Scientist: The target is bacterial dihydrofolate reductase.

Target sequence: MKISLIAAATENNVIGRDNDLPWKLPDDMKFFVRTTRGHHILTGRKNLESAGVLPKRTNMVLTNKESYEFEGAEVFNSIEDAIQFAKERGEEELMVIGGGVIYEQFMDIADRIYLTRIHTEIEGDTYFPEIDESKWEKVNEEYHPKDERHQWDFTFLTYDKK

Starting minibinder sequence: MKRELQEKYKGVSDEDLLKITLQAIKDYKEGKGVSKYEAFTLFFIFMLYFDNPKGTDKLFSEFFKR

The predicted pose of the binder on its target:
């Protein structure tokens, strides 16, 4: 089973700023929806409580709260148990969808990163971890210039673990 | 809000949610009590629930058209 991170981050690695979402990048939104549909997705408690269960996906939450329950989501207290759950159900690619703490926990064990690099810098409070290019190889790069529907230039990057 | 909107429109067809979302975008643009955030959240819910490229393209066109 492959473990993949999927994120959108600015040049200064900002992934969030208060409750702002990157609604200004519709092609990134299309990419997220298509890439995650039909997969097991793994998120943190705050993201799950804010967004709710995402349909057409098996929703998994990683939390250190012992008796946490959330209707429509599978709850895990350990990374190992979450991985085993997806494997036993025949998952081919487990999609880690954030936030920042969850990305940090999975960086060392992930096999692939789908990163949408937004070509701007903003101030924020949540960050994507630095990608160590001695451990990660960029295997795909697709540049998209800004247009009437996209406020910024952006690039779809794919990294594979060396 | 996303969670609340998902519950409100649970079980709605793609044709009906498309109409609802198009109306929400129109109301947002006309200042009729629908926020930009609410209209776009319905749009995202449409994309999450349905594999409907034509409907998605129409929603993108109407939401970002000026």
């Amino acid at each position: 089973m492959k473990i993949s991170l999927i994120a959108a981050a600015t040049e200064n690695n900002v992934i969030g700023r208060d409750n702002d979402l990157p609604w200004k990048l519709p092609d990134d939104m299309k990419f997220f929806v298509r890439t995650t549909r039909g997969h097991h997705i793994l998120t943190g408690r705050k993201n799950l409580e804010s967004a709710g269960v995402l349909p057409k996906r098996t929703n998994m939450v990683l939390t250190n709260k012992e008796s946490y329950e959330f209707e429509g989501a599978e709850v895990f207290n350990s990374i190992e148990d979450a991985i085993q759950f997806a494997k036993e159900r025949g998952e081919e690619e487990l999609m880690v969808i954030g936030g920042g703490v969850i990305y940090e926990q999975f960086m060392d064990i992930a096999d692939r990163i789908y990163l949408t690099r937004i070509h701007t810098e903003i101030e924020g409070d949540t960050y994507f971890p630095e990608i160590d290019e001695s451990k990660w190889e960029k295997v795909n790069e697709e540049y998209h210039p800004k247009d009437e529907r996209h406020q910024w230039d952006f690039t779809f990057l794919t990294y594979d673990k060396k | 809000m996303k969670r609340e909107l998902q519950e409100k429109y649970k079980g709605v067809s793609d044709e009906d949610l498309l109409k609802i979302t198009l109306q929400a975008i129109k109301d947002y643009k006309e200042g009729k009590g629908v926020s930009k955030y609410e209209a776009f959240t319905l749009f995202f819910i449409f994309m999450l629930y349905f594999d409907n490229p034509k409907g998605t393209d129409k929603l993108f066109s109407e939401f970002f058209k000026r």

Colleague: All structures and binding effects here are computed predictions, not experimental measurements.

Scientist: What happens with p.Leu48Trp and p.Tyr49Ile, in the binder's third helix?

Colleague: Predicted affinity decreases sharply, so the starting design remains the reference. Leu48 made backbone hydrogen bonds to target Arg37 and Arg57, and both original residues lay against target Pro55. The variant cannot be placed reliably. Tryptophan may be too bulky, but the two effects aren't separated.

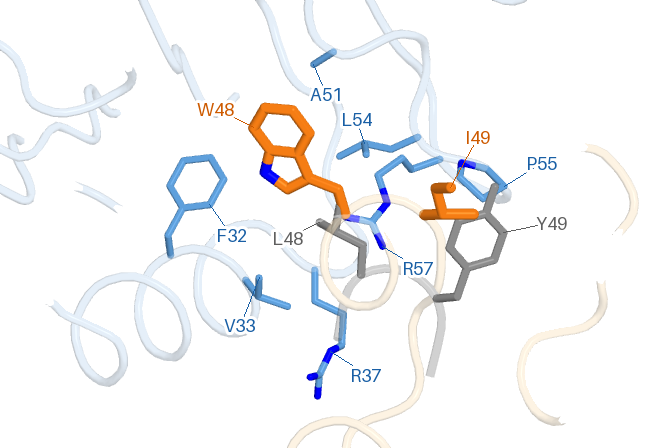
Substitutions p.Leu48Trp and p.Tyr49Ile near target Arg37, Pro55 and Arg57, with old side chains gray, new ones orange and target residues blue. Throughout, dashed lines are the polar contacts of just the one model drawn; the text counts only contacts that most of the models share.

Scientist: And p.Phe60Ile, in the fourth helix?

Colleague: That is a predicted gain and becomes the reference. Isoleucine keeps the contacts with target Pro26 and Lys30 and trades Met29 for Arg149. Binder Phe43 now meets target Met29, and binder Leu48 reaches target Val33, so the smaller residue may let its neighbors settle closer.

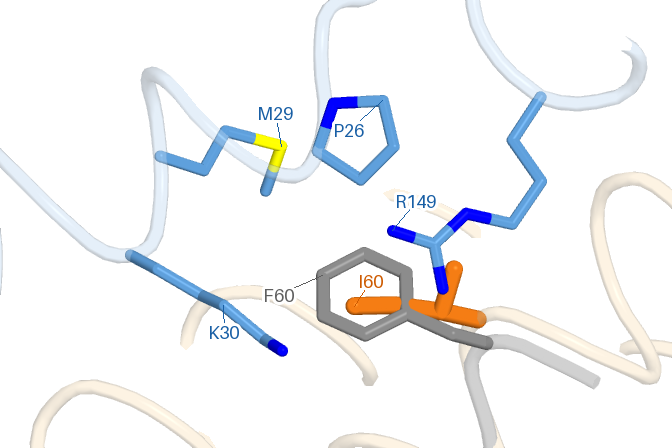
Substitution p.Phe60Ile among target Pro26, Met29, Lys30 and Arg149.

Scientist: What about p.Phe50Gln, in a binder loop?

Colleague: Predicted affinity hardly changes, and Phe50 stays. Both residues hydrogen-bond to target Arg37 through their backbone, which probably makes the side chain matter little.

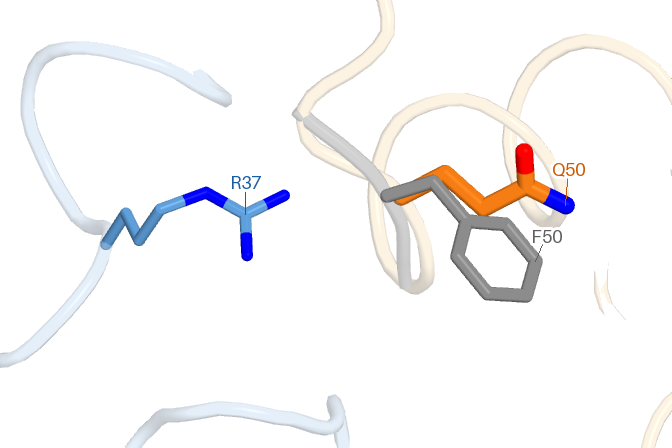
Substitution p.Phe50Gln beside target Arg37.

Scientist: How does p.Leu48Asp fare?

Colleague: It is a large predicted loss and is dropped. Leucine rested against target Val33 and Pro55, whereas this design has no dependable bound arrangement. Burying a carboxylate on that nonpolar surface is probably costly, even with arginines nearby.

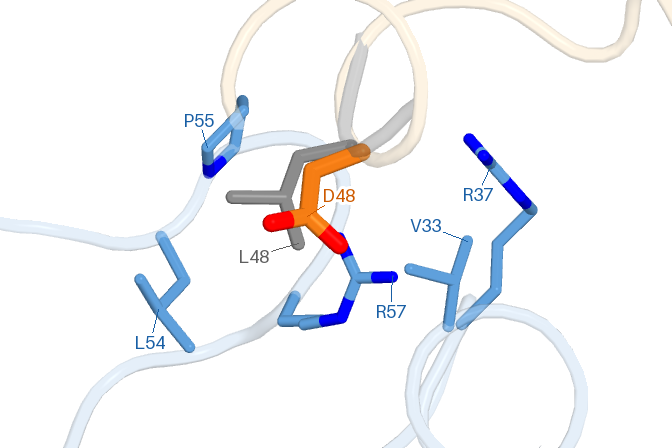
Substitution p.Leu48Asp, overlaid on the reference pose, near target Val33, Arg37, Pro55 and Arg57.

Scientist: What does p.Ile60Thr do?

Colleague: It is predicted to be harmless but no improvement, so Ile60 remains. Threonine still touches target Pro26 and Arg149 while losing Lys30. A compact, branched side chain seems sufficient here.

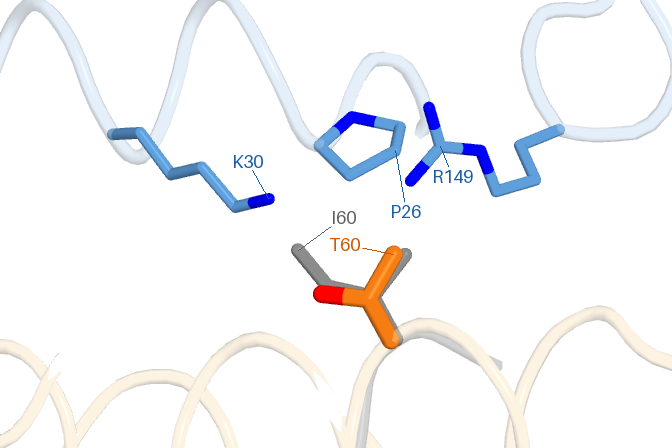
Substitution p.Ile60Thr with target Pro26, Lys30 and Arg149.

Scientist: And p.Met47Ala, in the third helix?

Colleague: Predicted affinity decreases, and the reference keeps methionine. The backbone hydrogen bond to target Arg37 survives, but the packing against target Met29, Lys30 and Val33 disappears. Alanine is presumably too short to cover that helical surface.

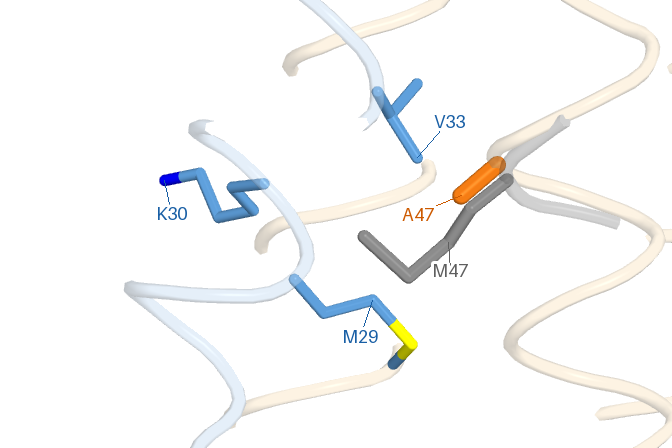
Substitution p.Met47Ala facing target Met29, Lys30 and Val33.

Scientist: What comes of p.Tyr49Gln?

Colleague: Predicted affinity increases, making this design the reference. Tyrosine and glutamine both sit against target Pro55, so the contacts don't explain the gain.

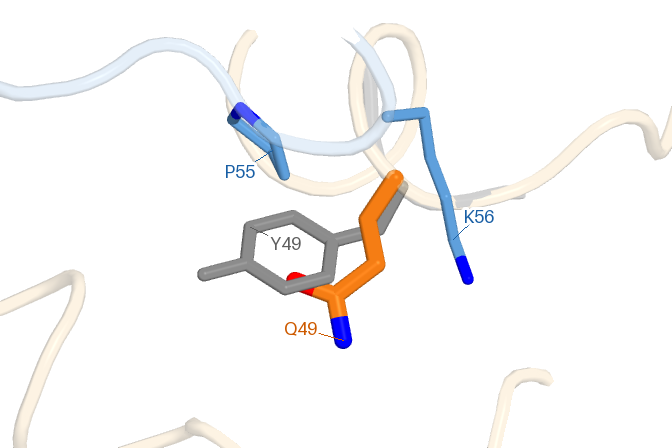
Substitution p.Tyr49Gln beside target Pro55 and Lys56.

Scientist: Suppose p.Met1Gln, at the binder's amino terminus, accompanies p.Phe64Glu in the fourth helix?

Colleague: The pair is predicted to be harmful and isn't kept. Gln1 only grazes target Ser50, where methionine had no lasting contact. Phe64 covered target Lys24, Pro26 and Arg149; glutamate retains only Arg149, adding a salt bridge. Target Pro26 also loses binder Ile60 and meets binder Phe40 and Phe43 instead. The charge pair may not repay the lost aromatic packing, though neither substitution is isolated.

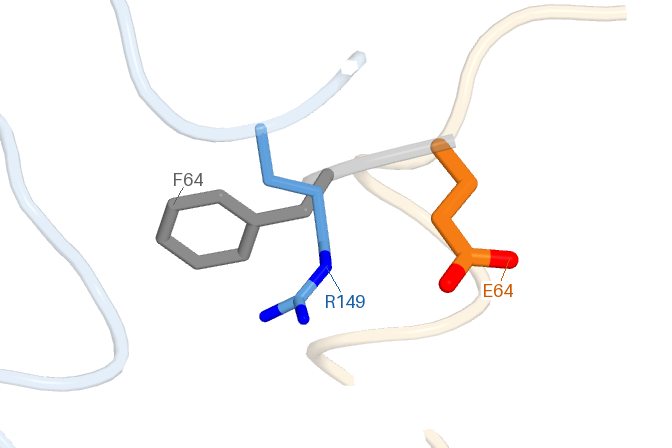
Substitution p.Phe64Glu near target Arg149, with the old binder overlaid on the new pose.

Scientist: How about p.Lys2Leu in the first helix with p.Asp57Glu in the fourth?

Colleague: Together they give a predicted gain, and both enter the reference. Lys2 merely brushed target Ser50 and Ala51, while leucine packs against Ala51. Binder Arg3 gains hydrogen bonds to the target backbone at Glu49, Ser50 and Ala51. Position 57 switches its salt bridge from target Lys30 to Arg149, and binder Thr56 leaves that lysine. A better-seated first helix could explain the result, but this design alone can't assign credit.

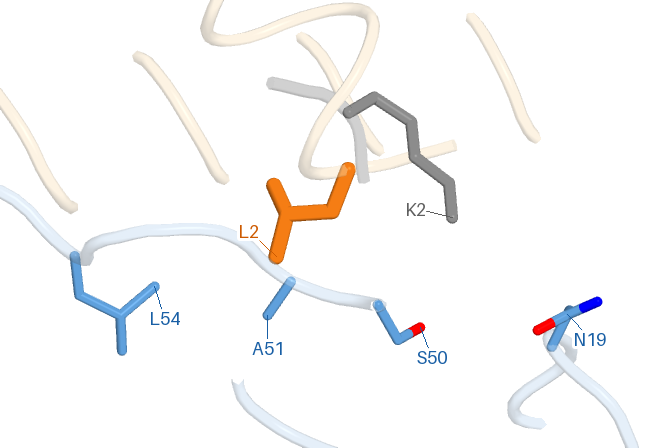
Substitution p.Lys2Leu near target Asn19, Ser50, Ala51 and Leu54.

Scientist: What is the effect of p.Phe40Trp, in the third helix?

Colleague: It is predicted to be helpful and is carried forward. Phenylalanine touched target Lys24 and Met29; tryptophan keeps those and adds Leu25 and Pro26. Its broader ring seems to cover more of the surface where the target's loop runs into a helix.

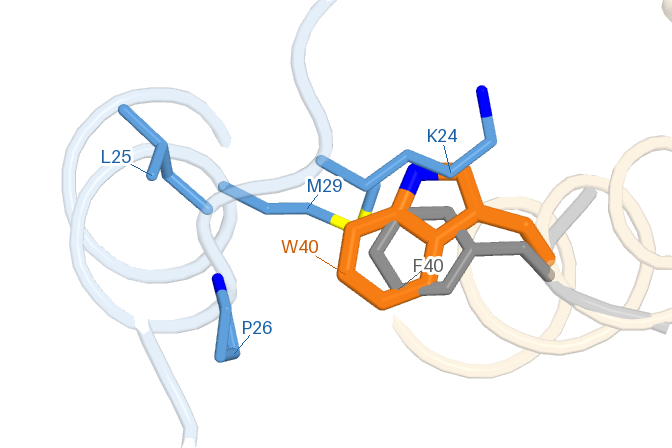
Substitution p.Phe40Trp against target Lys24, Leu25, Pro26 and Met29.

Scientist: And p.Glu57Trp?

Colleague: A predicted loss, so Glu57 stays. The salt bridge to target Arg149 goes, and tryptophan finds no stable partner, although binder Thr56 regains target Lys30. An acid appears better suited to these basic neighbors.

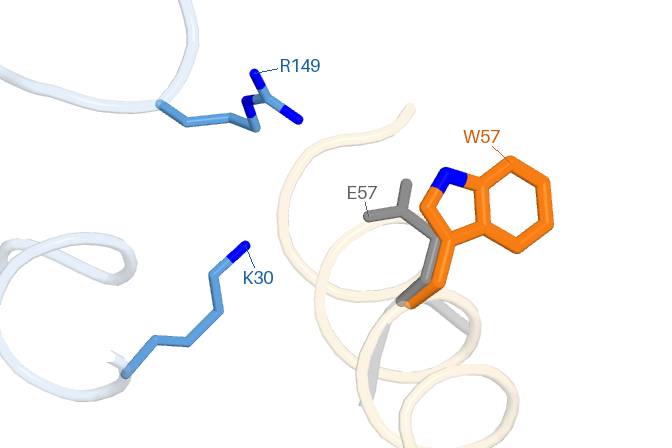
Substitution p.Glu57Trp near target Lys30 and Arg149.

Scientist: Does p.Leu48Ser change anything?

Colleague: Predicted affinity decreases, and leucine is retained. Serine preserves the backbone hydrogen bonds to target Arg37 and Arg57 and the Pro55 contact, but loses Val33 and Leu54. Binder Phe44 picks up target Leu54, apparently without making up for leucine's nonpolar bulk.

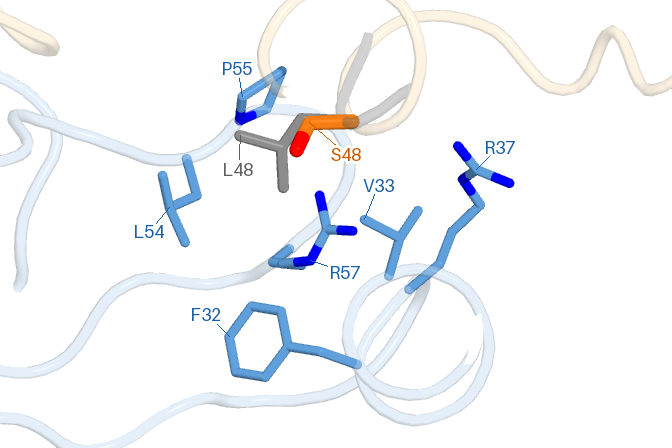
Substitution p.Leu48Ser among target Val33, Arg37, Leu54, Pro55 and Arg57.

Scientist: What about p.Ile60Tyr together with p.Phe64Asn?

Colleague: That design is predicted to be harmful, leaving the reference unchanged. Both original residues touched target Pro26 and Arg149. Tyr60 adds target Asp27, Lys30 and His150, with hydrogen bonds to Asp27 and Arg149. However, Asn64 loses target Pro26, and binder Glu57 loses its salt bridge. Those losses may outweigh the new contacts, with neither substitution clearly responsible.

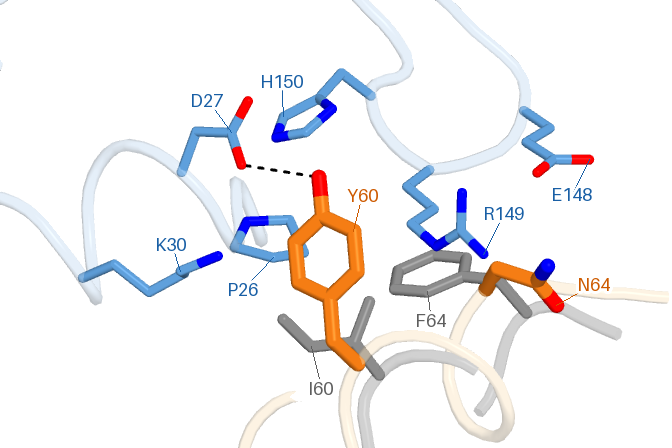
Substitutions p.Ile60Tyr and p.Phe64Asn near target Pro26, Asp27, Arg149 and His150.

Scientist: And p.Tyr37Asn with p.Phe43Ile, both in the third helix?

Colleague: Predicted affinity increases, and the pair joins the reference. Tyr37 only skimmed target Asp20 and Lys24, whereas asparagine hydrogen-bonds to Lys24, which binder Phe63 now touches too. Ile43 gives up phenylalanine's contact with target Met29, and binder Leu48 loses target Leu54. Closer engagement of the lysine may be the benefit, but either substitution could contribute.

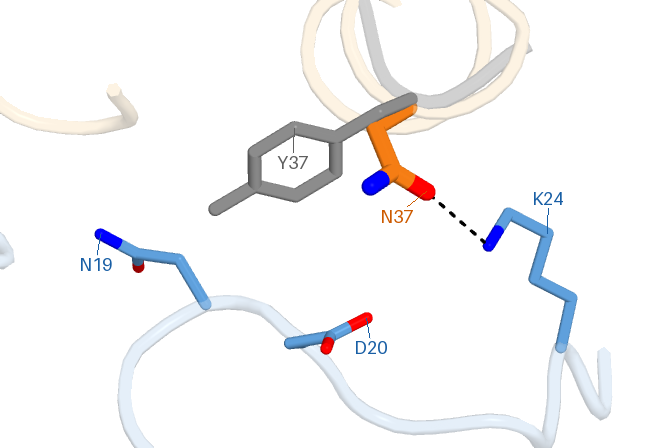
Substitution p.Tyr37Asn beside target Asn19, Asp20 and Lys24.

Scientist: How does p.Gln6Leu, in the first helix, fare with p.Leu48Tyr?

Colleague: The predicted loss is large, and neither is kept. Gln6 hydrogen-bonded to the target backbone at Ala51 and Val53; leucine's side chain cannot, and rests on Pro55 instead. Tyr48 adds packing with target Phe32, Val33, Leu54 and Arg57 but loses its backbone bond to Arg57. Binder Arg3 loses its bonds to target Ser50 and Ala51, as does binder Asn37 to target Lys24. Such scattered losses suggest the pair shifts the whole binder.

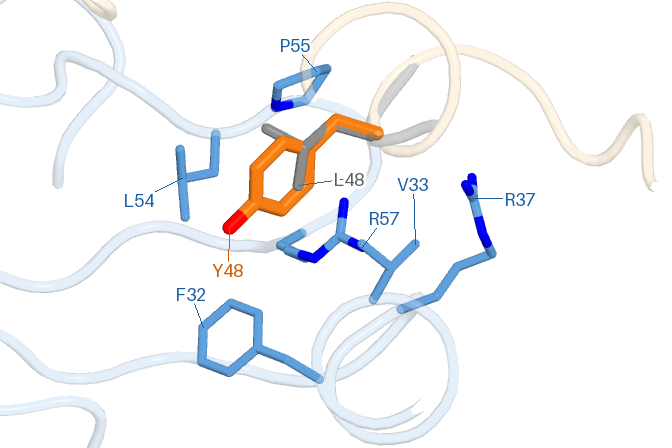
Substitution p.Leu48Tyr among target Phe32, Val33, Leu54, Pro55 and Arg57.

Scientist: What happens with p.Trp40Asp and p.Leu48Ile?

Colleague: Predicted affinity decreases, so the reference stands. Asp40 forms a salt bridge with target Lys24 but abandons Leu25, Pro26 and Met29, and binder Lys36 and Phe63 both come away from that lysine. Ile48 makes the same contacts as leucine. The missing ring is thus the likelier cause, though isoleucine isn't cleared.

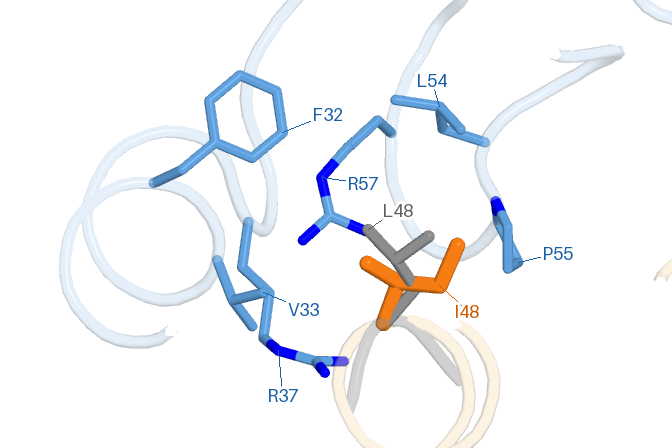
Substitution p.Leu48Ile near target Arg37, Pro55 and Arg57.

Scientist: And p.Glu57Asp, restoring the starting residue?

Colleague: It is predicted to be neutral, and Glu57 is retained. The salt bridge moves from target Arg149 back to Lys30, so either acid seems to serve. This points to Leu2 as the source of the earlier paired gain, although the surrounding design has since changed.

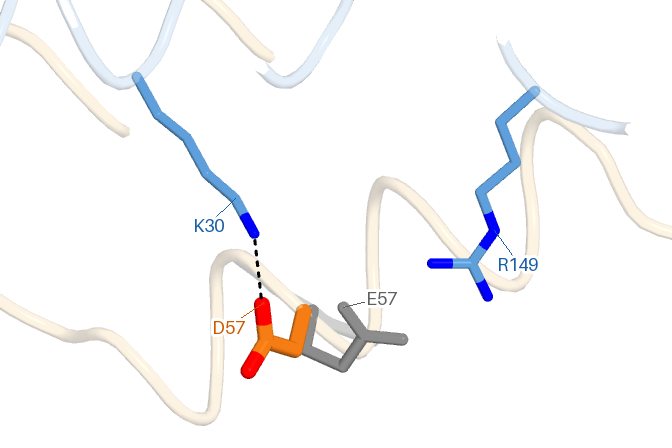
Substitution p.Glu57Asp with target Lys30 and Arg149.

Scientist: What does p.Gln49Val do?

Colleague: Predicted affinity stays about level, and Gln49 remains. Valine leans on target Pro55 just as glutamine does, suggesting that the amide isn't essential.

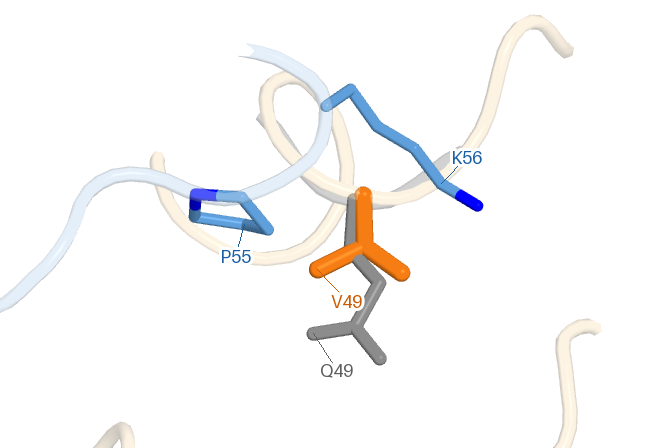
Substitution p.Gln49Val beside target Pro55 and Lys56.

Scientist: How about p.Leu2Val with p.Gln6Phe?

Colleague: The combination brings a predicted loss and is set aside. Val2 keeps leucine's contact with target Ala51. Phe6 lies against target Leu54 and Pro55 in place of glutamine's hydrogen bonds, and binder Arg3 loses its backbone bond to target Ala51. Nonpolar packing may be a poor replacement for those bonds, though position 6 never changes alone.

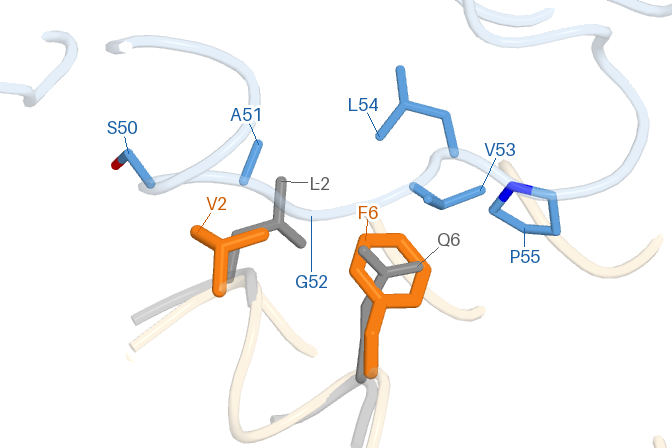
Substitutions p.Leu2Val and p.Gln6Phe along target Ser50 through Pro55.

Scientist: Which design comes out best overall?

Colleague: The one carrying p.Lys2Leu, p.Tyr37Asn, p.Phe40Trp, p.Phe43Ile, p.Tyr49Gln, p.Asp57Glu and p.Phe60Ile. It shows a large predicted gain over the start, and its interface is modelled with confidence.

Its sequence: MLRELQEKYKGVSDEDLLKITLQAIKDYKEGKGVSKNEAWTLIFIFMLQFDNPKGTEKLISEFFKR

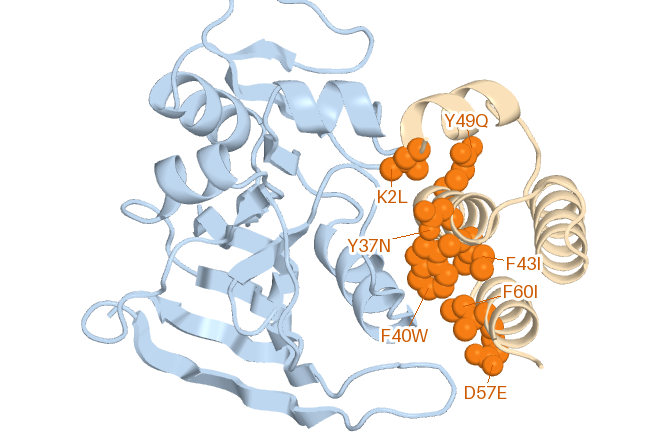
The final complex, with the target pale blue, the binder pale orange and side chains that differ from the start as orange spheres.

Scientist: So what does this target want from a binder?

Colleague: The predictions favor a nonpolar face on the binder's third helix. A broad ring at 40 covers target Lys24 through Pro26 and Met29, while binder Phe44 and Met47 lie over target Met29 and Val33. Leucine suits 48, beside target Pro55, with its backbone bonded to target Arg37 and Arg57.

Around that face, they favor binder Leu2 against target Ala51, with binder Arg3 and Gln6 hydrogen-bonding to the nearby target backbone. Binder Asn37, favored together with Ile43, engages target Lys24. Position 49 takes glutamine or valine, and 57 either acid. A compact branched residue at 60 and phenylalanine at 64 cover target Pro26 and Arg149.

They disfavor small polar or charged residues at 48, shortening Met47 to alanine, and replacing the acid at 57 with tryptophan. Less certainly, because the evidence comes from paired substitutions, they also argue against large aromatics at 48, nonpolar residues at 6, and trading the rings at 40 or 64 for polar groups, even when a salt bridge results.